# Nanobody variants against methylamine utilization protein

Target, methylamine utilization protein from Rhodospirillales (possibly one domain of it): MRKAIALLTMGLITVGSTVWACSIVVEQRNRSFLQKEISIKIGDKVIFVNSDDYGHNVYSETDGSSFDIGLQEPGERLSVVFDTPGTVEVKCRIHPRMQLTVEVVE

Starting nanobody, numbered sequentially rather than by an antibody scheme: QVQLVESGGGSVQAGGSLRLSCAASGKTLSNYAVGWFRQAPGKEREGVAALKTFNGKTYYADSVKGRFTVSLDNAKNTVYLQMNSLKPEDTALYYCAAARATGGRTLLAREYDYWGQGTQVTVSA

A model of the two together, with the target as the first chain:
Amino acid sequence: MRKAIALLTMGLITVGSTVWACSIVVEQRNRSFLQKEISIKIGDKVIFVNSDDYGHNVYSETDGSSFDIGLQEPGERLSVVFDTPGTVEVKCRIHPRMQLTVEVVE
Amino acid sequence: QVQLVESGGGSVQAGGSLRLSCAASGKTLSNYAVGWFRQAPGKEREGVAALKTFNGKTYYADSVKGRFTVSLDNAKNTVYLQMNSLKPEDTALYYCAAARATGGRTLLAREYDYWGQGTQVTVSA
């Protein structure tokens, strides 16, 4: 019941094939990801926005989907594409209580 | 802003080797993914190899596994693609790309924000 409403951005339509890619925005504010859980499809982009006036970070140690963007400055928008199905736990190294679950479905 | 400049392209006979370099400026590549892509005439751009700098994890397209090796020189802020046992089908324009974050194998072009101009590799039979 806490899944975020995804903002769907439709991709390019070309002759002979159609590839749809979607973007969802996850805002980081008040030492929180505003969503606790989101569901996206393989290849969808998540745009992390630091809406605080101090630094954040976005990382995951989930096997097969690990990443760490390092320091995220105030106002910075950083995209992460998830290309592996499964449950990805996303966190902030600066603020340990910040957690987001990303469900990547086929 | 990250600026990427590729070098090391050229012509070589089949079975030969080349090493491509991707020098980064503007930012150090810590906490980046760096990928190598190629595009041959009349073909789709394809991911070849990638490296996540924060943990050293590498990824390869099946067509190049065992022949190509991606590596990072932190001191020079430079990523290399060592290409061995080259084949005519490896002929392409090779691009370096970088992104602050990728959540997977890092072989999809849409995962990358910064791109170099490309360096040509030509492998003759």

All structures and outcomes here were predicted by computation, and none was measured experimentally.

## CDR3 and its CDR2 neighbours

The first template, meaning the best design so far, was the starting nanobody. It received R100L and T106I in CDR3. Binder R100 had hydrogen-bonded to the backbone of target I69 and L71, formed a salt bridge with E76 and rested against L78, while T106 only grazed target D83. The variant ranked far worse and could not be placed reliably. Leucine offers neither charge nor side-chain hydrogen bonds, a plausible cause.

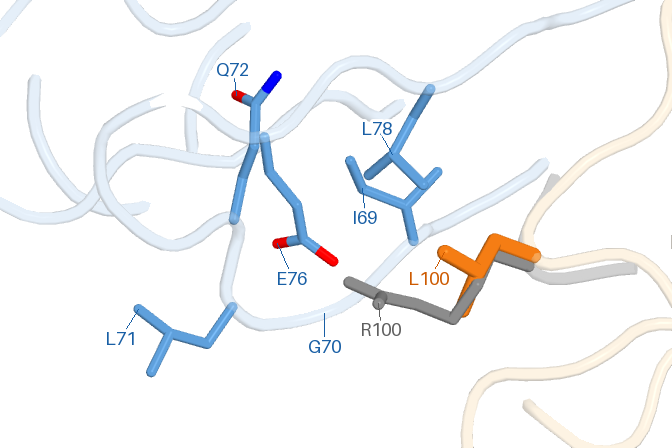
R100L overlaid on the template's pose near target I69, L71, E76 and L78, with the old side chain gray, the new one orange and target residues blue. In every panel, a dashed line is a polar contact in that particular model; some don't hold up in repeat predictions, and the text doesn't count them.

The next variant combined F54L in CDR2 with L108N and R110H in CDR3. F54 had lain against the target's S66–D68 loop, L108 had touched target D83, and R110 had bonded to the backbone of target G43. Binding was predicted to be severely impaired. No dependable pose emerged, and losing the aromatic ring was only one possible reason.

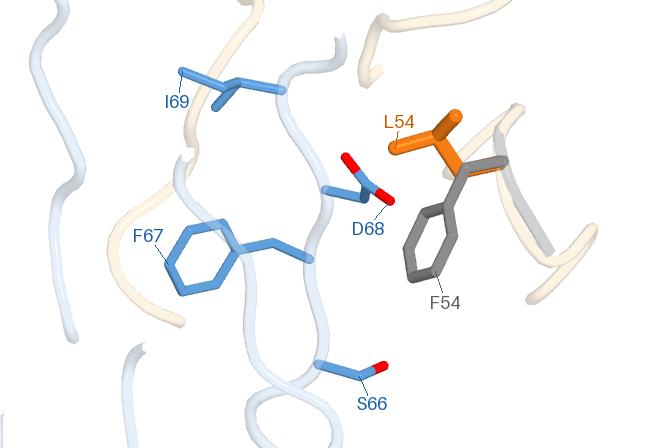
F54L overlaid on the template's pose beside target S66, F67 and D68.

R100W, A101H and G104N altered the arginine that reached target E76, an alanine against target I69, and a glycine that skimmed target G64, V81, D83 and T84. The modelled interface deteriorated sharply, leaving the pose uncertain. Besides removing the salt bridge, these mutations may have crowded a close-fitting stretch of CDR3.

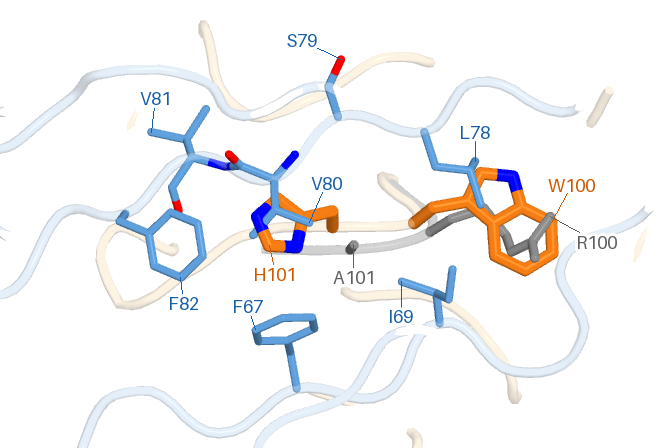
R100W and A101H overlaid on the template's pose near target F67, I69 and L78–F82.

K52R and G103Y came next. K52 in CDR2 had hydrogen-bonded to the backbone of target S66, and G103 had paired backbone to backbone with target V81. This variant ranked far worse, with no trustworthy placement. Arginine keeps lysine's charge, so a bulky ring at the backbone pairing seemed the likelier problem.

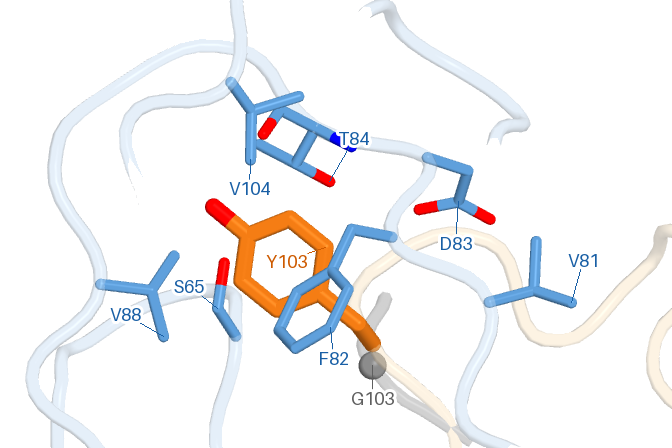
G103Y overlaid on the template's pose near target S65 and V81–T84.

R100T, G103T and L108W changed the binder's partners for target E76, V81 and D83, respectively. They were predicted to impair binding heavily, and the binding mode was unresolved. Threonine is short and uncharged, so it probably could not replace arginine's long reach.

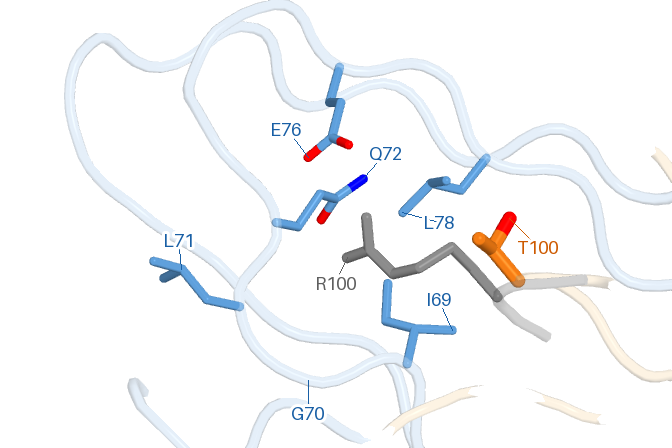
R100T overlaid on the template's pose near target I69, L71, E76 and L78.

## The middle of CDR3

G103T was then paired with L108Q, again changing the glycine bonded to target V81 and the leucine against target D83. The variant ranked worse and lacked a reliable pose. Threonine branches right beside the backbone and may have hindered the pairing, though glutamine could also have contributed.

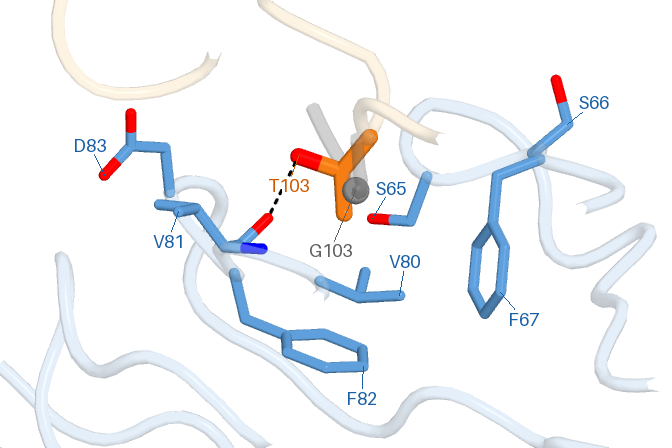
G103T near target S65, F67, V81 and F82.

Another variant carried R100T, G104P and E111P. R100 had bridged to target E76 and G104 had lightly brushed the surface, while E111 lay against target V81, close to the like-charged D83. The modelled interface deteriorated greatly, and no placement was convincing. Prolines restrict the backbone and lack an amide hydrogen, so they may have distorted CDR3 on top of the arginine's loss.

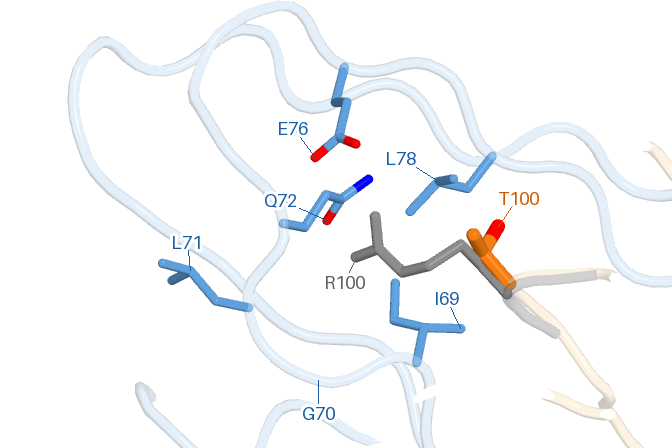
R100T overlaid on the template's pose beside target I69–Q72, E76 and L78.

A101P and G104L replaced the alanine touching target I69 and the glycine near target V81. The pair ranked far worse, without a settled pose. R100 was still present, suggesting that the loop's shape mattered as well as its charge.

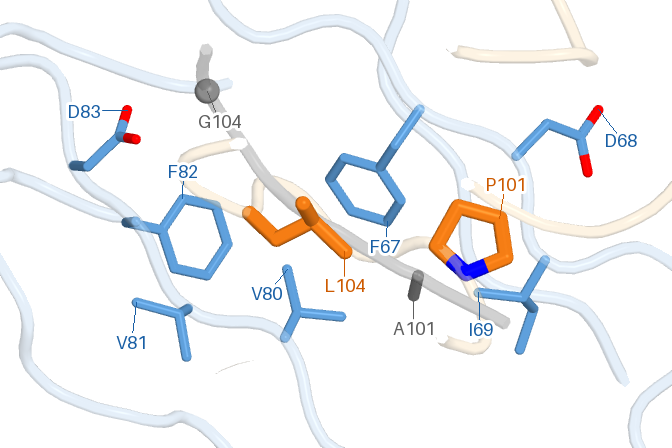
A101P and G104L overlaid on the template's pose near target F67–I69 and V80–D83.

A101F, R105S and L108Y followed. A101 had contacted target I69, R105 had bonded through its backbone to target D83, and L108 had leaned on that same aspartate. Predicted binding was badly impaired and the pose was doubtful. The added aromatic rings may have been too large for these sites.

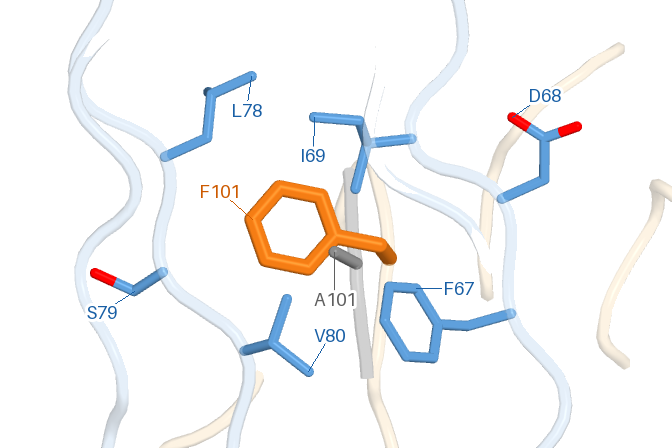
A101F near target F67, I69, L78 and V80.

## Position 54 and the S66–D68 loop

F54Q and G104Q put glutamine in place of the ring covering target S66–D68 and the glycine skimming target G64. The modelled interface deteriorated markedly, with no reliable arrangement. Either losing a flat contact surface or restricting the flexible glycine position could explain this.

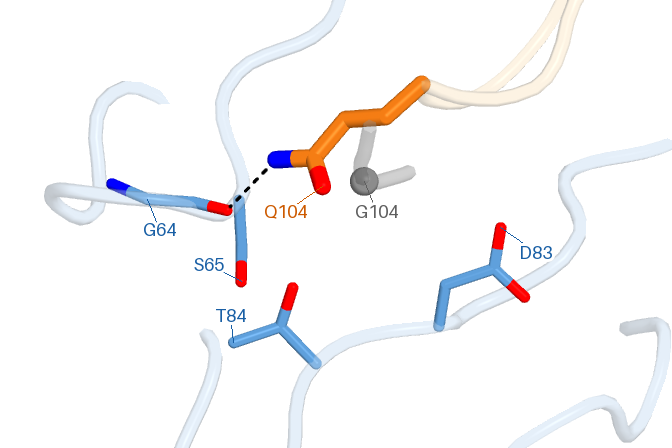
G104Q near target G64, S65, D83 and T84.

F54H and R100F changed the same ring over target S66–D68 and the arginine that held target I69, L71 and E76. The variant ranked far worse and could not be positioned with confidence. Histidine preserves a flat ring, whereas phenylalanine gives up all of arginine's polar bonds, making R100F the stronger suspect.

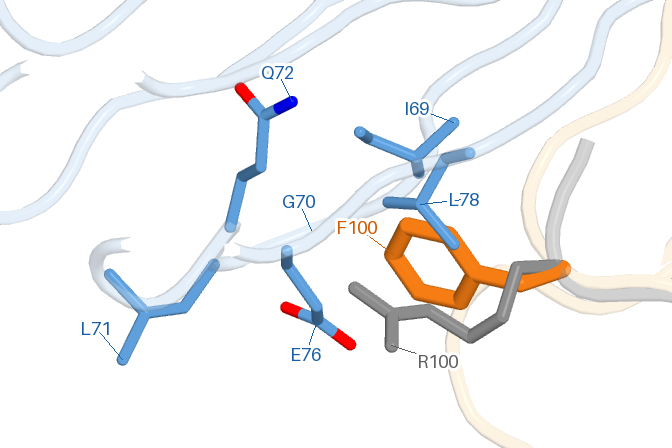
R100F overlaid on the template's pose near target I69, L71, E76 and L78.

## Around target V81 and D83

L108I and E111Y modified the leucine against target D83 and the glutamate that touched target V81 while sitting near D83's negative charge. The modelled interface improved, and this variant became the template. Y111 lay against target G43, V81 and D83 and hydrogen-bonded to D83, while I108 made no lasting contact. Binder R105 gained a salt bridge and side-chain packing with D83, although binder N55 lost its bond to target S66. Replacing charge repulsion with a hydrogen-bonding ring probably helped, but neither mutation was tested alone.

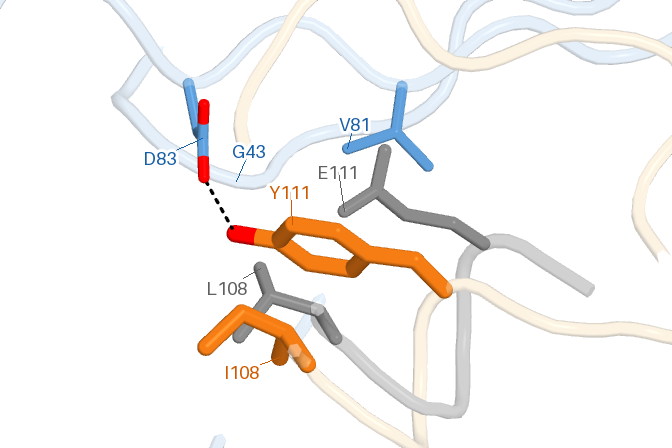
E111Y and L108I with target G43, V81 and D83.

The new template received N31T in CDR1, G103A and R110S. N31 had bonded to the backbone of target D68 and touched D68–G70, G103 had paired with target V81, and R110 had contacted target V19 and G43. The variant ranked about the same and was not kept. A103 preserved the pairing and added contact with target F67 and F82, but T31 touched only target G70 and S110 just grazed target K45. Gains and losses may have cancelled.

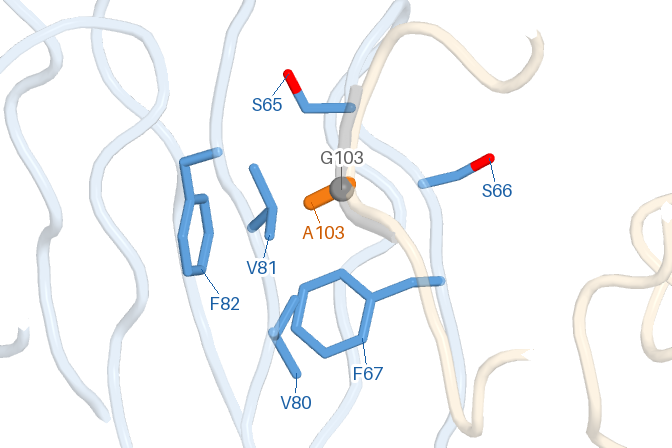
G103A near target F67, V81 and F82.

F54H and Y111H exchanged the rings lying on target S66–D68 and on target G43, V81 and D83. Predicted binding was essentially unchanged, so the template stayed. H54 kept the loop contacts and added a hydrogen bond to target S66, while H111 still touched V81 and D83 but lost the hydrogen bond. Histidine appeared to be an adequate flat substitute, which supported R100F as the cause of the earlier drop with F54H.

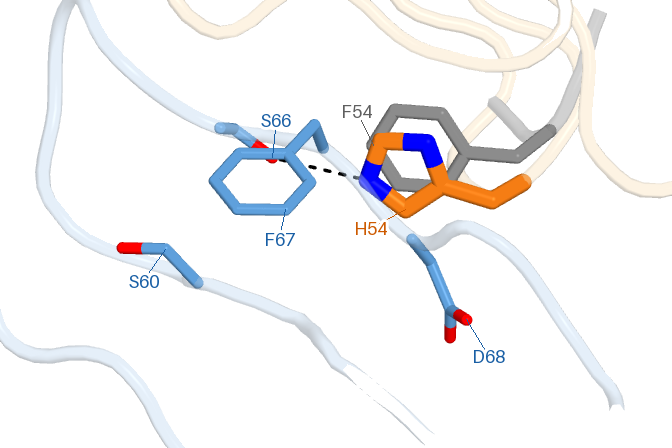
F54H beside target S66, F67 and D68.

A99V, G103A and D113S were all in CDR3. A99 had no persistent target contact, G103 had its backbone bond to target V81, and D113 had a salt bridge with target K45. This variant ranked far better and became the template. A103 kept the backbone bond and nestled against target S65, F67 and F82. Binder A101 gained contact with target I69, while R110 lost its bond to G43.

The added methyl group plausibly filled a small, largely hydrophobic space. However, G103A had also appeared in a variant with no net gain. V99 and S113 made no steady target contact, so they may have helped by shaping the loop, something the contacts could not show.

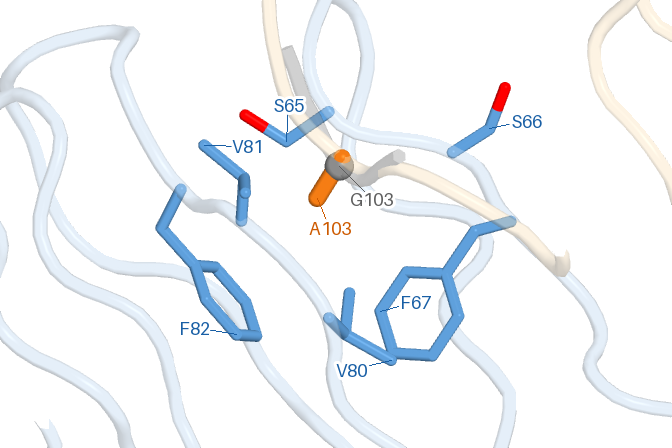
G103A among target S65, F67, V81 and F82.

A103G and G104D removed that methyl group from beside target F67 and F82 and replaced the next glycine, which in this template bonded to the backbone of target V81. The modelled interface deteriorated steeply. G103 only brushed target S65 and V81, and D104 bonded to target G64 and S66 instead of V81. The new polar bonds apparently could not compensate for the lost strand pairing and hydrophobic contact.

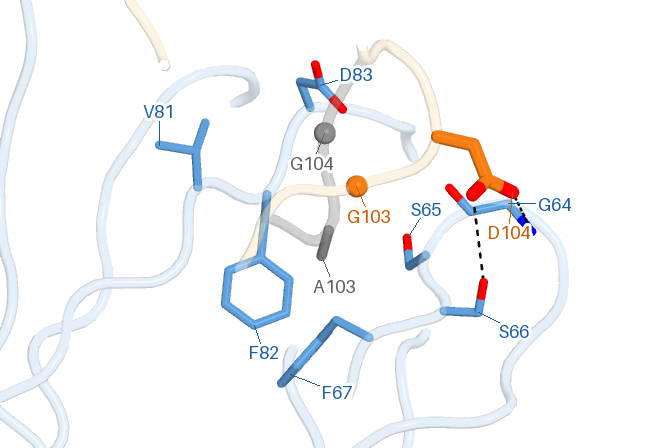
A103G and G104D near target G64–F67 and V81–D83.

## The polar contacts of the three CDRs

N55R, R100Q and R105S changed a CDR2 asparagine that grazed target S66 and the arginines forming salt bridges with target E76 and D83. They were predicted to impair binding severely, and no credible pose remained. Glutamine and serine can hydrogen-bond but carry no charge, so losing the salt bridges was a likely cause.

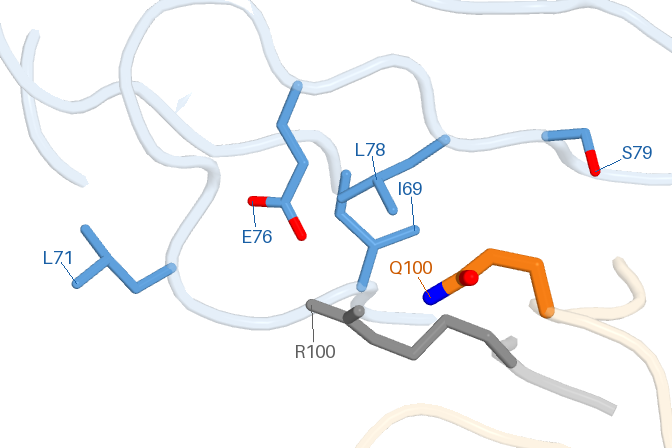
R100Q near target I69, L71, E76 and L78.

N31T and R110S were tried on the template that already held A103. N31 had bonded to the backbone of target D68 and touched I69, while R110 had only slight contact with target G43. The variant ranked better and became the template. T31 rested against target G70, S110 had no stable contact, and binder R100 gained contact with target I69. R110 had already lost its hydrogen bond, so replacing it may have cost less than before, but the contacts did not fully explain the gain.

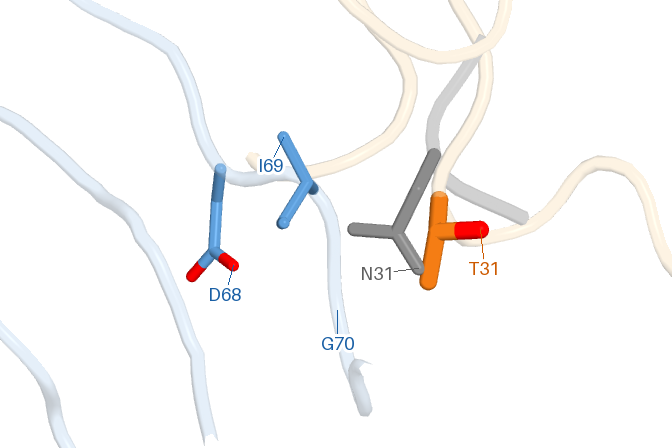
N31T beside target D68, I69 and G70.

R100K and G104F altered the arginine engaging target I69, L71, E76 and L78 and the glycine paired with target V81. The variant ranked far worse, with no dependable pose. Lysine retains the charge but lacks arginine's broad, flat hydrogen-bonding group, and phenylalanine may have obstructed the backbone pairing. Either could have been responsible.

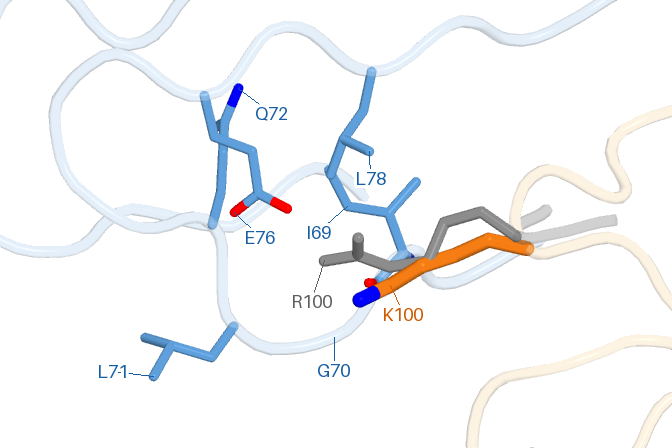
R100K overlaid on the template's pose near target I69, L71, E76 and L78.

## What the target wants from a binder

The best design carried N31T, A99V, G103A, L108I, R110S, E111Y and D113S. It ranked far better than the start and had a confidently predicted interface.

Final sequence: QVQLVESGGGSVQAGGSLRLSCAASGKTLSTYAVGWFRQAPGKEREGVAALKTFNGKTYYADSVKGRFTVSLDNAKNTVYLQMNSLKPEDTALYYCAAVRATAGRTLIASYYSYWGQGTQVTVSA

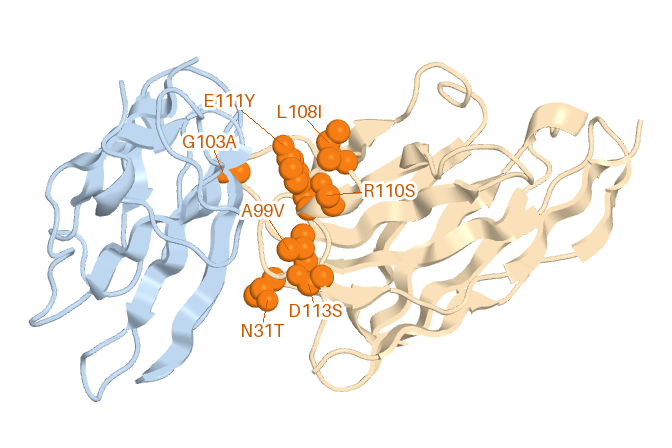
The final complex, with the target pale blue, the binder pale orange and side chains that differ from the start shown as orange spheres.

The predictions favored a CDR3 with small residues lying close to the target's V81 strand. Alanine suited binder position 101 against target F67 and I69, alanine at 103 reached F67 and F82, and glycine at 104 joined it in backbone pairing with V81. Arginines flanked this stretch, with R100 engaging target E76 and the I69 and L71 backbone, and R105 engaging target D83.

Near target V81 and D83, the predictions favored an uncharged ring at binder position 111, with tyrosine retained and histidine apparently tolerated. In CDR2, phenylalanine or histidine at 54 covered the target's S66–D68 loop, while K52 and N55 bonded to S66. T31 added a small contact with target G70. Positions 99, 108, 110 and 113 needed no direct target contact.

The changes to avoid were replacing R100 or R105, putting bulky, branched or proline residues at 101 or 103, and adding a side chain at 104. An acidic residue beside target D83 also appeared unfavorable. Because every variant combined mutations, these preferences remained inferences from patterns across the predictions.